# Side-chain swaps in a minibinder for a hemerythrin-like protein

The starting design is a 76-residue minibinder that lays two helices and their adjoining loops against a helical face of its target, a hemerythrin-like domain-containing protein from Eubacteriales.

Target: MLKLNEKYMYGVEEMDTEHAELISRAERLMEAYQKGETDSEIIRLLEYLAAYVVIHFRNEEMLLSSYGYPLLEAHRALHREFKNDVITLQNAIHAEGMTLQSRLKLTHLTTEWIDHHIGSEDKIIADYIKSKRSL

Starting binder: NEKRKRMKIRKRMKKKLEKAMDKGVFDFEMLLLAQKVFGGDDDDEVTEEDLEEYEEELDRLIEKNERELERERRRQ

In silico complex, binder last:
């Protein structure tokens, strides 16, 4: 189990609060998956996570816009790619149920997103915001 | 002013979505609605009237699923 509050806490309260919620939801999903909970429960948890993802990305983009982040559009592009991947996965599961291919993609999206996006991309923008606040 | 109203509506809808998740009545249709409300790149493309309509639809979905959950409990 990850120690997520310390590793992904960057000192920007607005971001840290939402990241904690997203990480908690992702952990619950992966925990349910690893314990072999029902497909319907895993699907429900993925739907919850997907809803929080779109809410979080919007709030983060608005925050960055308010500070004039120079690479905002590049960051939005990363968000769009992830949102589209989650939507595609959700549509496939809704049409076909939980297949082996869907399980592999779910695991990949959930683990890669936390480690790569929150762990590196969001650290960069948090450092930018902190630099603007200290001036 | 119009931006503040849209923000307030979105905050209400976020809370309603969270309650639906806690009650176990959140479903795929509510996810699609969340994507319309929160998923766009430009705040100006979704009007206050659009958000009011989406909130009404969210309320209908929640009520429908709450009634369905109650019927399921009575059958068992």
């Amino acid at each position: 189990m990850l120690k997520l509050n310390e590793k992904y806490m960057y000192g920007v309260e607005e971001m840290d609060t939402e990241h904690a919620e997203l990480i908690s939801r992702a952990e619950r999903l992966m925990e349910a998956y690893q314990k072999g909970e029902t497909d319907s429960e895993i699907i429900r948890l993925l739907e919850y996570l997907a809803a929080y993802v779109v809410i979080h990305f919007r709030n983060e983009e608005m925050l960055l816009s308010s500070y004039g982040y120079p690479l905002l559009e590049a960051h939005r592009a990363l968000h769009r790619e992830f949102k589209n991947d989650v939507i595609t996965l959700q549509n496939a599961i809704h049409a076909e149920g939980m297949t082996l291919q869907s399980r592999l993609k779910l695991t990949h999206l959930t683990t890669e997103w936390i480690d790569h996006h929150i762990g590196s991309e969001d650290k960069i923008i948090a450092d930018y915001i902190k630099s603007k606040r200290s001036l | 002013n119009e931006k503040r109203k849209r923000m307030k509506i979105r905050k209400r809808m976020k809370k309603k979505l969270e309650k639906a998740m806690d009650k176990g009545v959140f479903d795929f249709e509510m996810l699609l609605l969340a994507q319309k409300v929160f998923g766009g790149d430009d705040d100006d493309e979704v009007t206050e009237e659009d958000l009011e309509e989406y909130e009404e639809e969210l309320d209908r979905l929640i009520e429908k699923n709450e009634r369905e959950l109650e019927r399921e409990r009575r059958r068992q």

All structures and binding changes here are computational predictions, untested by experiment.

## Variant 1

Problem: Binder Lys14, in helix 1, rests on target Ile55, while Leu31, in helix 2, touches target Glu47, Ala50, Ala51 and Gln90. With K14G/L31M, is binding tightened or loosened?

Solution: Greatly loosened, by prediction, with no reliable pose. Glycine may destabilize the helix and methionine may fit poorly, but their effects cannot be separated.

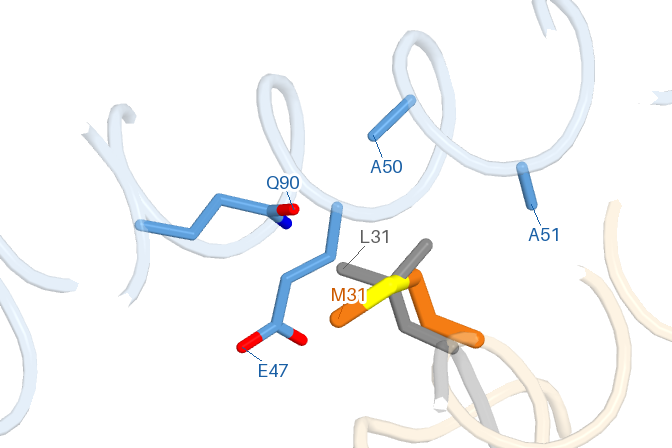
L31M beside target Glu47, Ala50, Ala51 and Gln90, with the old side chain gray, the new orange and target residues blue. These views use one predicted model apiece and draw its polar contacts as dashes; some don't hold up in repeat predictions, and the text doesn't count them.

## Variant 2

Problem: Binder loop residue Phe26 lies against target Glu47, Tyr48 and Ala51. Say we introduce F26Y. Gain, loss or no real change?

Solution: A large predicted loss, without a convincing bound arrangement. The added hydroxyl may be hard to bury here.

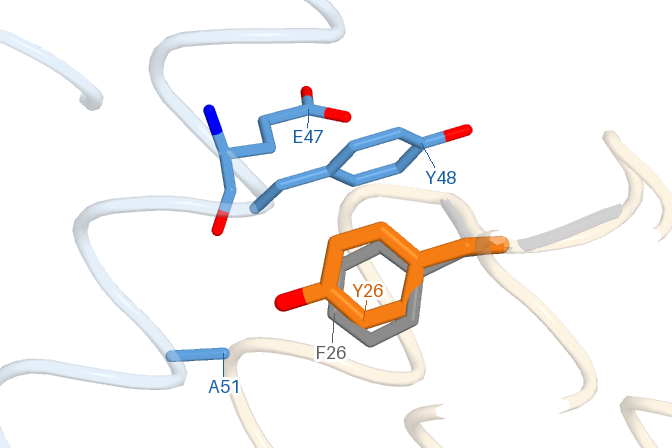
F26Y overlaid on the earlier pose, near target Glu47, Tyr48 and Ala51.

## Variant 3

Problem: Binder Met21, in helix 1, leans on target Tyr48. How does M21R compare with the running best?

Solution: It probably underperforms badly, and its placement is uncertain. A charged group likely suits this nonpolar contact poorly.

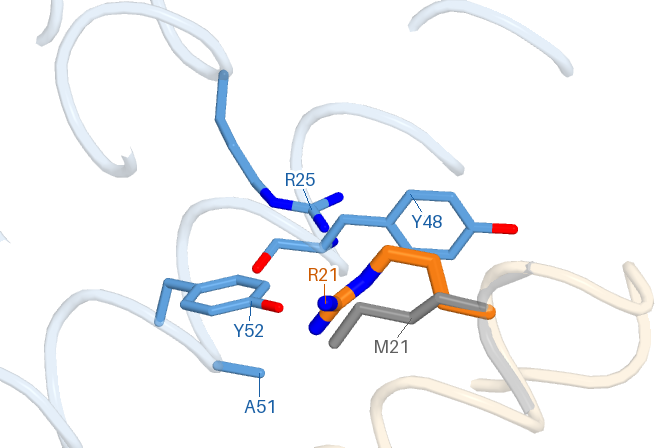
M21R overlaid on the earlier pose, near target Arg25, Tyr48, Ala51 and Tyr52.

## Variant 4

Problem: Does F26I, replacing the binder ring against target Glu47, Tyr48 and Ala51, weaken or strengthen association?

Solution: It is predicted to weaken it sharply, leaving no dependable pose. Branched isoleucine apparently cannot substitute for a flat ring, although both are hydrophobic.

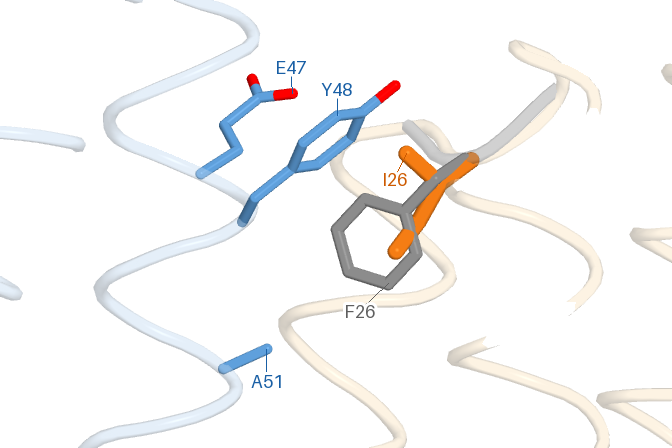
F26I overlaid on the earlier pose, near target Glu47, Tyr48 and Ala51.

## Variant 5

Problem: Binder Arg10, in helix 1, lies against target Arg58 despite their shared charge. What is the binding outcome of R10K?

Solution: A steep predicted reduction, with no settled placement. Lysine keeps the repulsion but may lose the packing offered by arginine's flat guanidinium group.

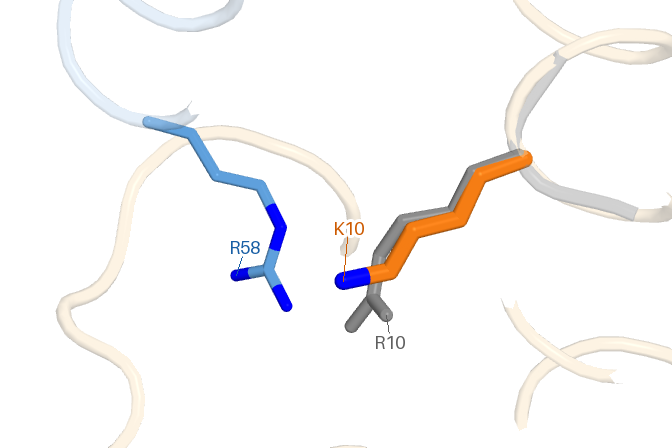
R10K overlaid on the earlier pose, near target Arg58.

## Variant 6

Problem: Binder Lys14 touches target Ile55. With K14V, is binding tightened or loosened?

Solution: Much loosened in the model, which finds no trustworthy pose. Valine, like glycine, is shorter than lysine and less suited to a helix, and either could matter.

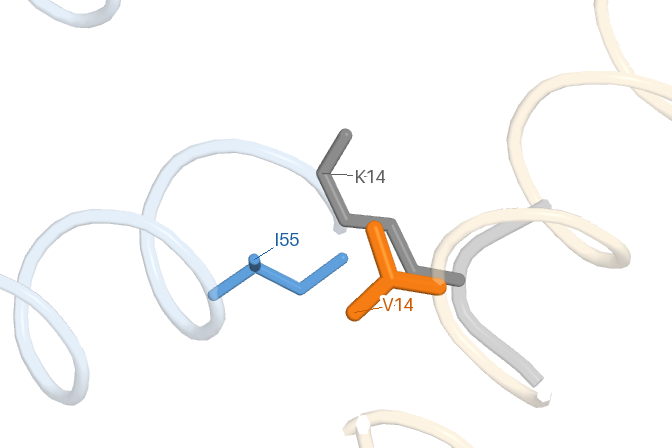
K14V beside target Ile55.

## Variant 7

Problem: Binder Phe28, in helix 2, touches target Gln90 and His94, while binder loop residue Asp43 forms a salt bridge with target Arg58. Does F28Y/D43Y bring gain, loss or no real change?

Solution: A large predicted loss. Tyr28 touches target Gln90 and hydrogen-bonds to Asn91; Tyr43 meets target Arg58 and Met62 and hydrogen-bonds to Glu61. Losing the salt bridge may outweigh these additions, though this pair alone cannot assign blame.

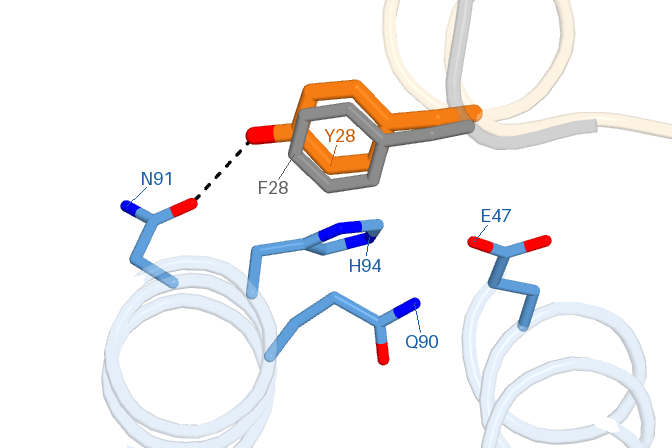
F28Y beside target Glu47, Gln90, Asn91 and His94.

## Variant 8

Problem: How does F28Y alone, at the binder ring touching target Gln90 and His94, compare with the running best?

Solution: It probably outperforms it, and is carried forward. Tyr28 stays against target His94 and adds a hydrogen bond to Asn91, the likely benefit. This implicates D43Y in the previous loss.

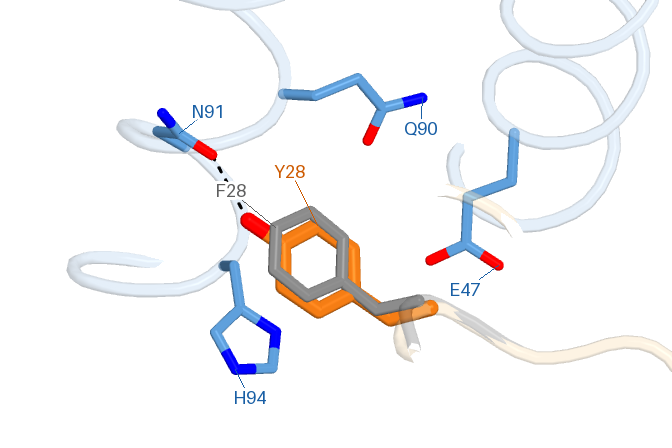
F28Y near target Glu47, Gln90, Asn91 and His94.

## Variant 9

Problem: Binder Gln35, in helix 2, contacts target Ile87. Does Q35Y weaken or strengthen association?

Solution: Neither, by prediction, so Gln35 stays. Tyr35 touches target Val54 and Ile87 and hydrogen-bonds to Gln90. Possibly offsetting this, binder Tyr28 and Leu31 lose contact with target His94 and Gln90, respectively.

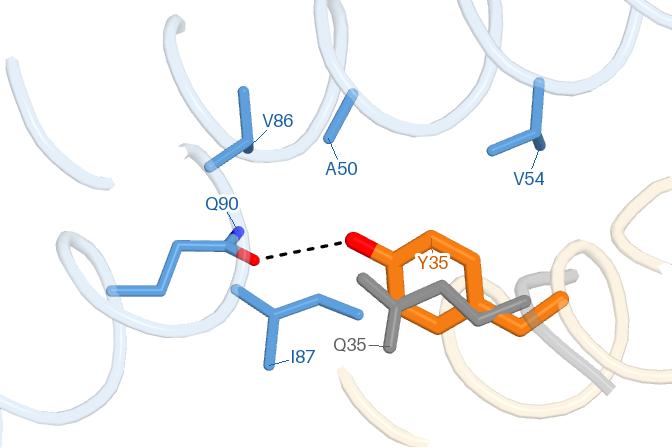
Q35Y among target Ala50, Val54, Val86, Ile87 and Gln90.

## Variant 10

Problem: Binder Arg10 meets target Arg58, and binder Gln35 meets target Ile87. What is the binding outcome of R10D/Q35F?

Solution: A predicted improvement, and both swaps are kept. Asp10 forms a salt bridge with target Arg58, which binder Arg6 now also approaches. Phe35 nestles among target Ala50, Val54, Lys83 and Ile87. Either charge pairing or fuller nonpolar packing could be responsible.

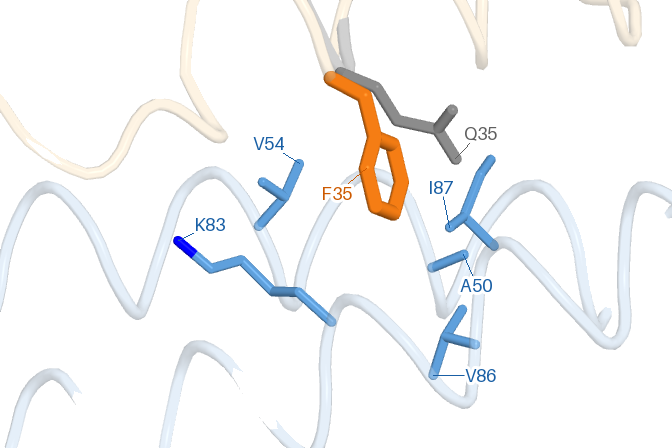
Q35F among target Ala50, Val54, Lys83, Val86 and Ile87.

## Variant 11

Problem: Binder Phe35 covers target Ala50, Val54, Lys83 and Ile87. With F35Y, is binding tightened or loosened?

Solution: Greatly loosened, by prediction, with no credible pose. This largely nonpolar patch may disfavor a hydroxyl, although tyrosine was tolerated in variant 9, so the size of the drop is unexplained.

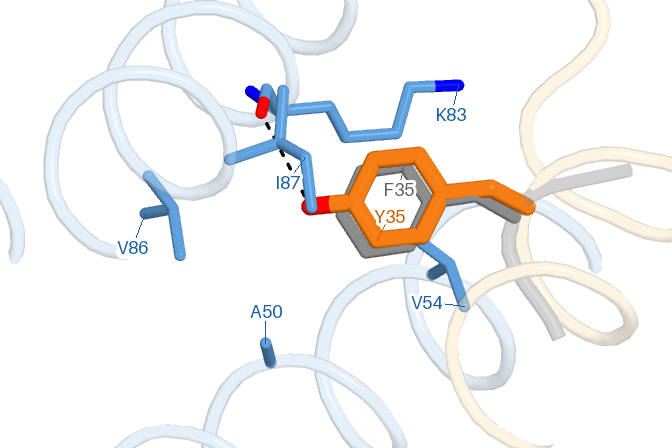
F35Y among target Ala50, Val54, Lys83, Val86 and Ile87.

## Variant 12

Problem: Binder Glu18, in helix 1, touches and hydrogen-bonds to target Tyr52, while binder Phe26 rests on target Glu47 and Tyr48. Say we introduce E18A/F26V. Gain, loss or no real change?

Solution: A large predicted loss, with placement unresolved. Earlier Phe26 swaps suggest that removing the ring could suffice; the contribution of E18A is unknown.

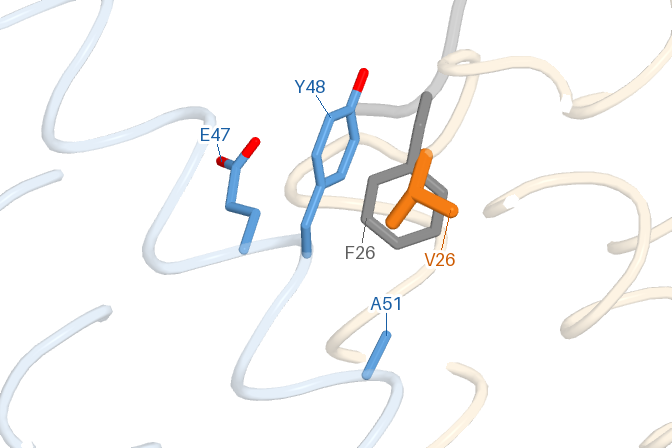
F26V beside target Glu47, Tyr48 and Ala51.

## Variant 13

Problem: The binder's terminal Asn1 makes no lasting target contact, while its Tyr28 touches target Gln90 and His94 and hydrogen-bonds to Asn91. How does N1S/Y28F compare with the running best?

Solution: It probably underperforms. Ser1 remains unengaged, Phe28 retains only target Gln90, and binder Leu31 loses its contact with that residue. The missing hydroxyl is the likely cause, consistent with variant 8.

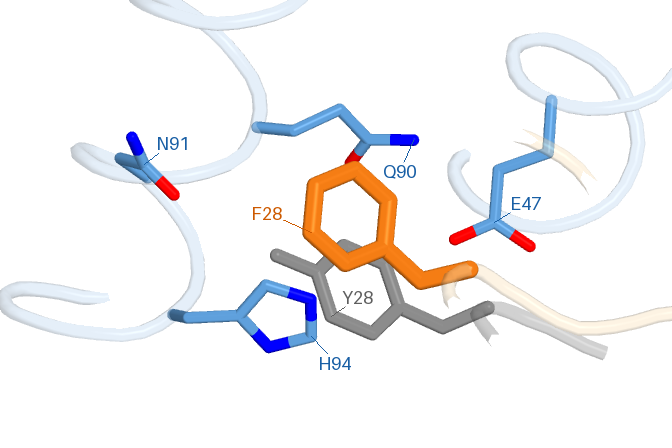
Y28F beside target Glu47, Gln90, Asn91 and His94.

## Variant 14

Problem: Binder loop residue Gly24 only grazes target Tyr48. Does G24D weaken or strengthen association?

Solution: Neither, in the model, so Gly24 stays. Asp24 gains a salt bridge with target Arg44, perhaps offset by the cost of shedding water or constraining the loop.

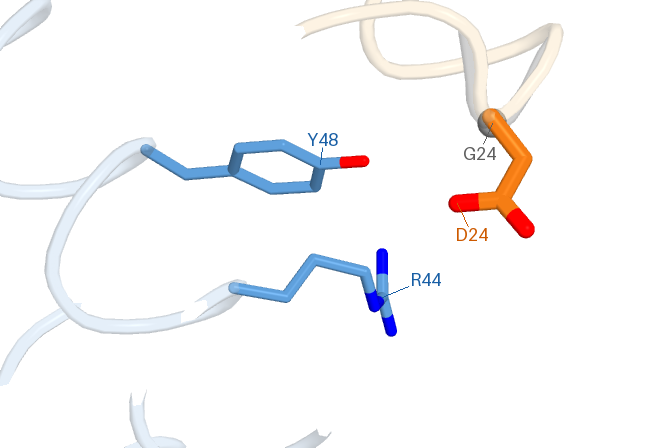
G24D beside target Arg44 and Tyr48.

## Variant 15

Problem: Binder Asp10 forms a salt bridge with target Arg58. What is the binding outcome of D10R?

Solution: A predicted improvement, giving a new running best. Arg10 again lies against target Arg58, and binder Arg6 no longer sits near that like charge. Packing may count for more than charge pairing here. Q35F therefore appears to have driven the gain in variant 10.

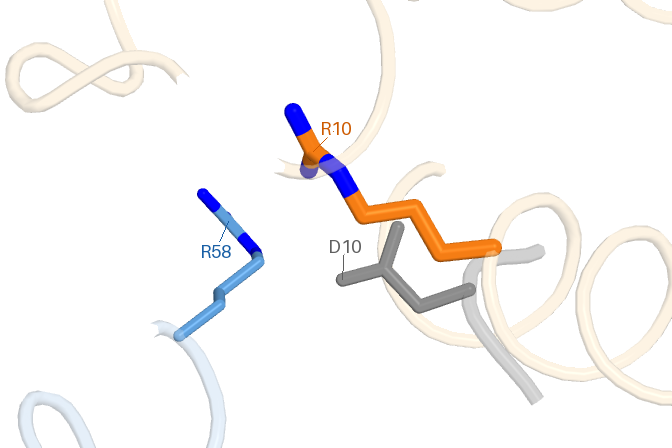
D10R beside target Arg58.

## Variant 16

Problem: With Arg10 restored, binder Gly24 still just brushes target Tyr48. Does G24D now tighten or loosen binding?

Solution: Seemingly neither, by prediction, and it is dropped. Asp24 pairs with target Arg44 and hydrogen-bonds to Tyr48, but these bonds may merely replace those made with water.

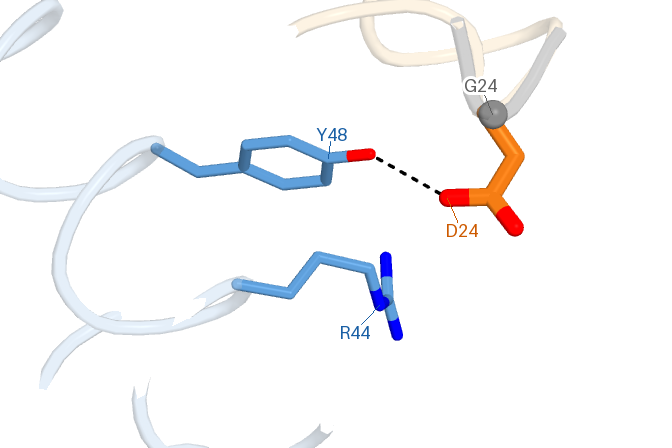
G24D near target Arg44 and Tyr48.

## Variant 17

Problem: Binder Leu17, in helix 1, and Glu45, in a loop, lack persistent target contacts. Say we introduce L17M/E45A. Gain, loss or no real change?

Solution: No real change is predicted, and neither swap is kept. Both new residues stay off the interface, which probably explains this, although binder Phe35 loses touch with target Ala50.

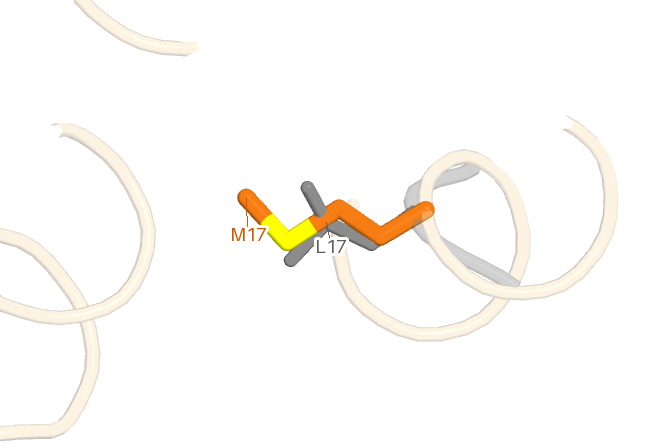
L17M, with no target residue close enough to draw.

## Variant 18

Problem: Binder Met21 now contacts target Tyr48 and Tyr52, with a backbone hydrogen bond to Tyr48. How does M21L compare with the running best?

Solution: It probably underperforms by a wide margin. Leu21 keeps only the packing against target Tyr48, and binder Glu18 no longer rests on target Tyr52. Methionine's flexible, uncharged chain seems to fit these rings better than leucine or arginine.

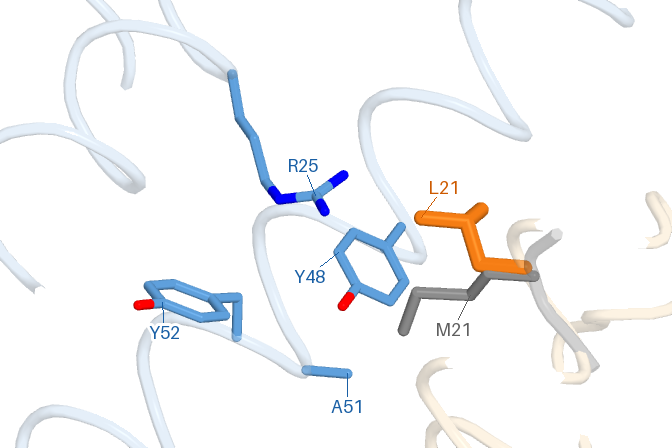
M21L beside target Arg25, Tyr48, Ala51 and Tyr52.

## What this target wants

The best design overall is variant 15. It differs from the start by F28Y/Q35F and is predicted to bind far better.

Final binder: NEKRKRMKIRKRMKKKLEKAMDKGVFDYEMLLLAFKVFGGDDDDEVTEEDLEEYEEELDRLIEKNERELERERRRQ

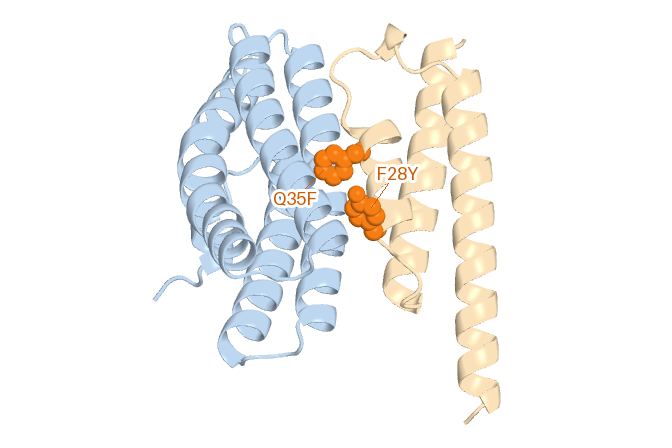
The final complex, with the target pale blue, the binder pale orange and the F28Y/Q35F side chains as orange spheres.

The predictions favor aromatic rings matched to their surroundings. Binder position 28 prefers tyrosine, whose hydroxyl reaches target Asn91. Positions 26 and 35 prefer phenylalanine, set against target Tyr48 and the Val54/Ile87 patch, respectively.

Along binder helix 1, they favor long side chains: Arg10 against target Arg58, Lys14 against target Ile55 and Met21 against target Tyr48 and Tyr52. Binder Asp43 appears worth keeping for its salt bridge to target Arg58. Binder Glu18, Leu31, Phe38, Gly39 and Asp41 complete the modelled interface, though none was tested alone.

The predictions argue against shortening binder residues 10, 14 or 21, placing arginine at 21, removing the ring at 26, or adding a hydroxyl at 26 or 35. They also caution against trusting a new salt bridge by itself, since neither Asp10 nor Asp24 improves on the residue it replaces.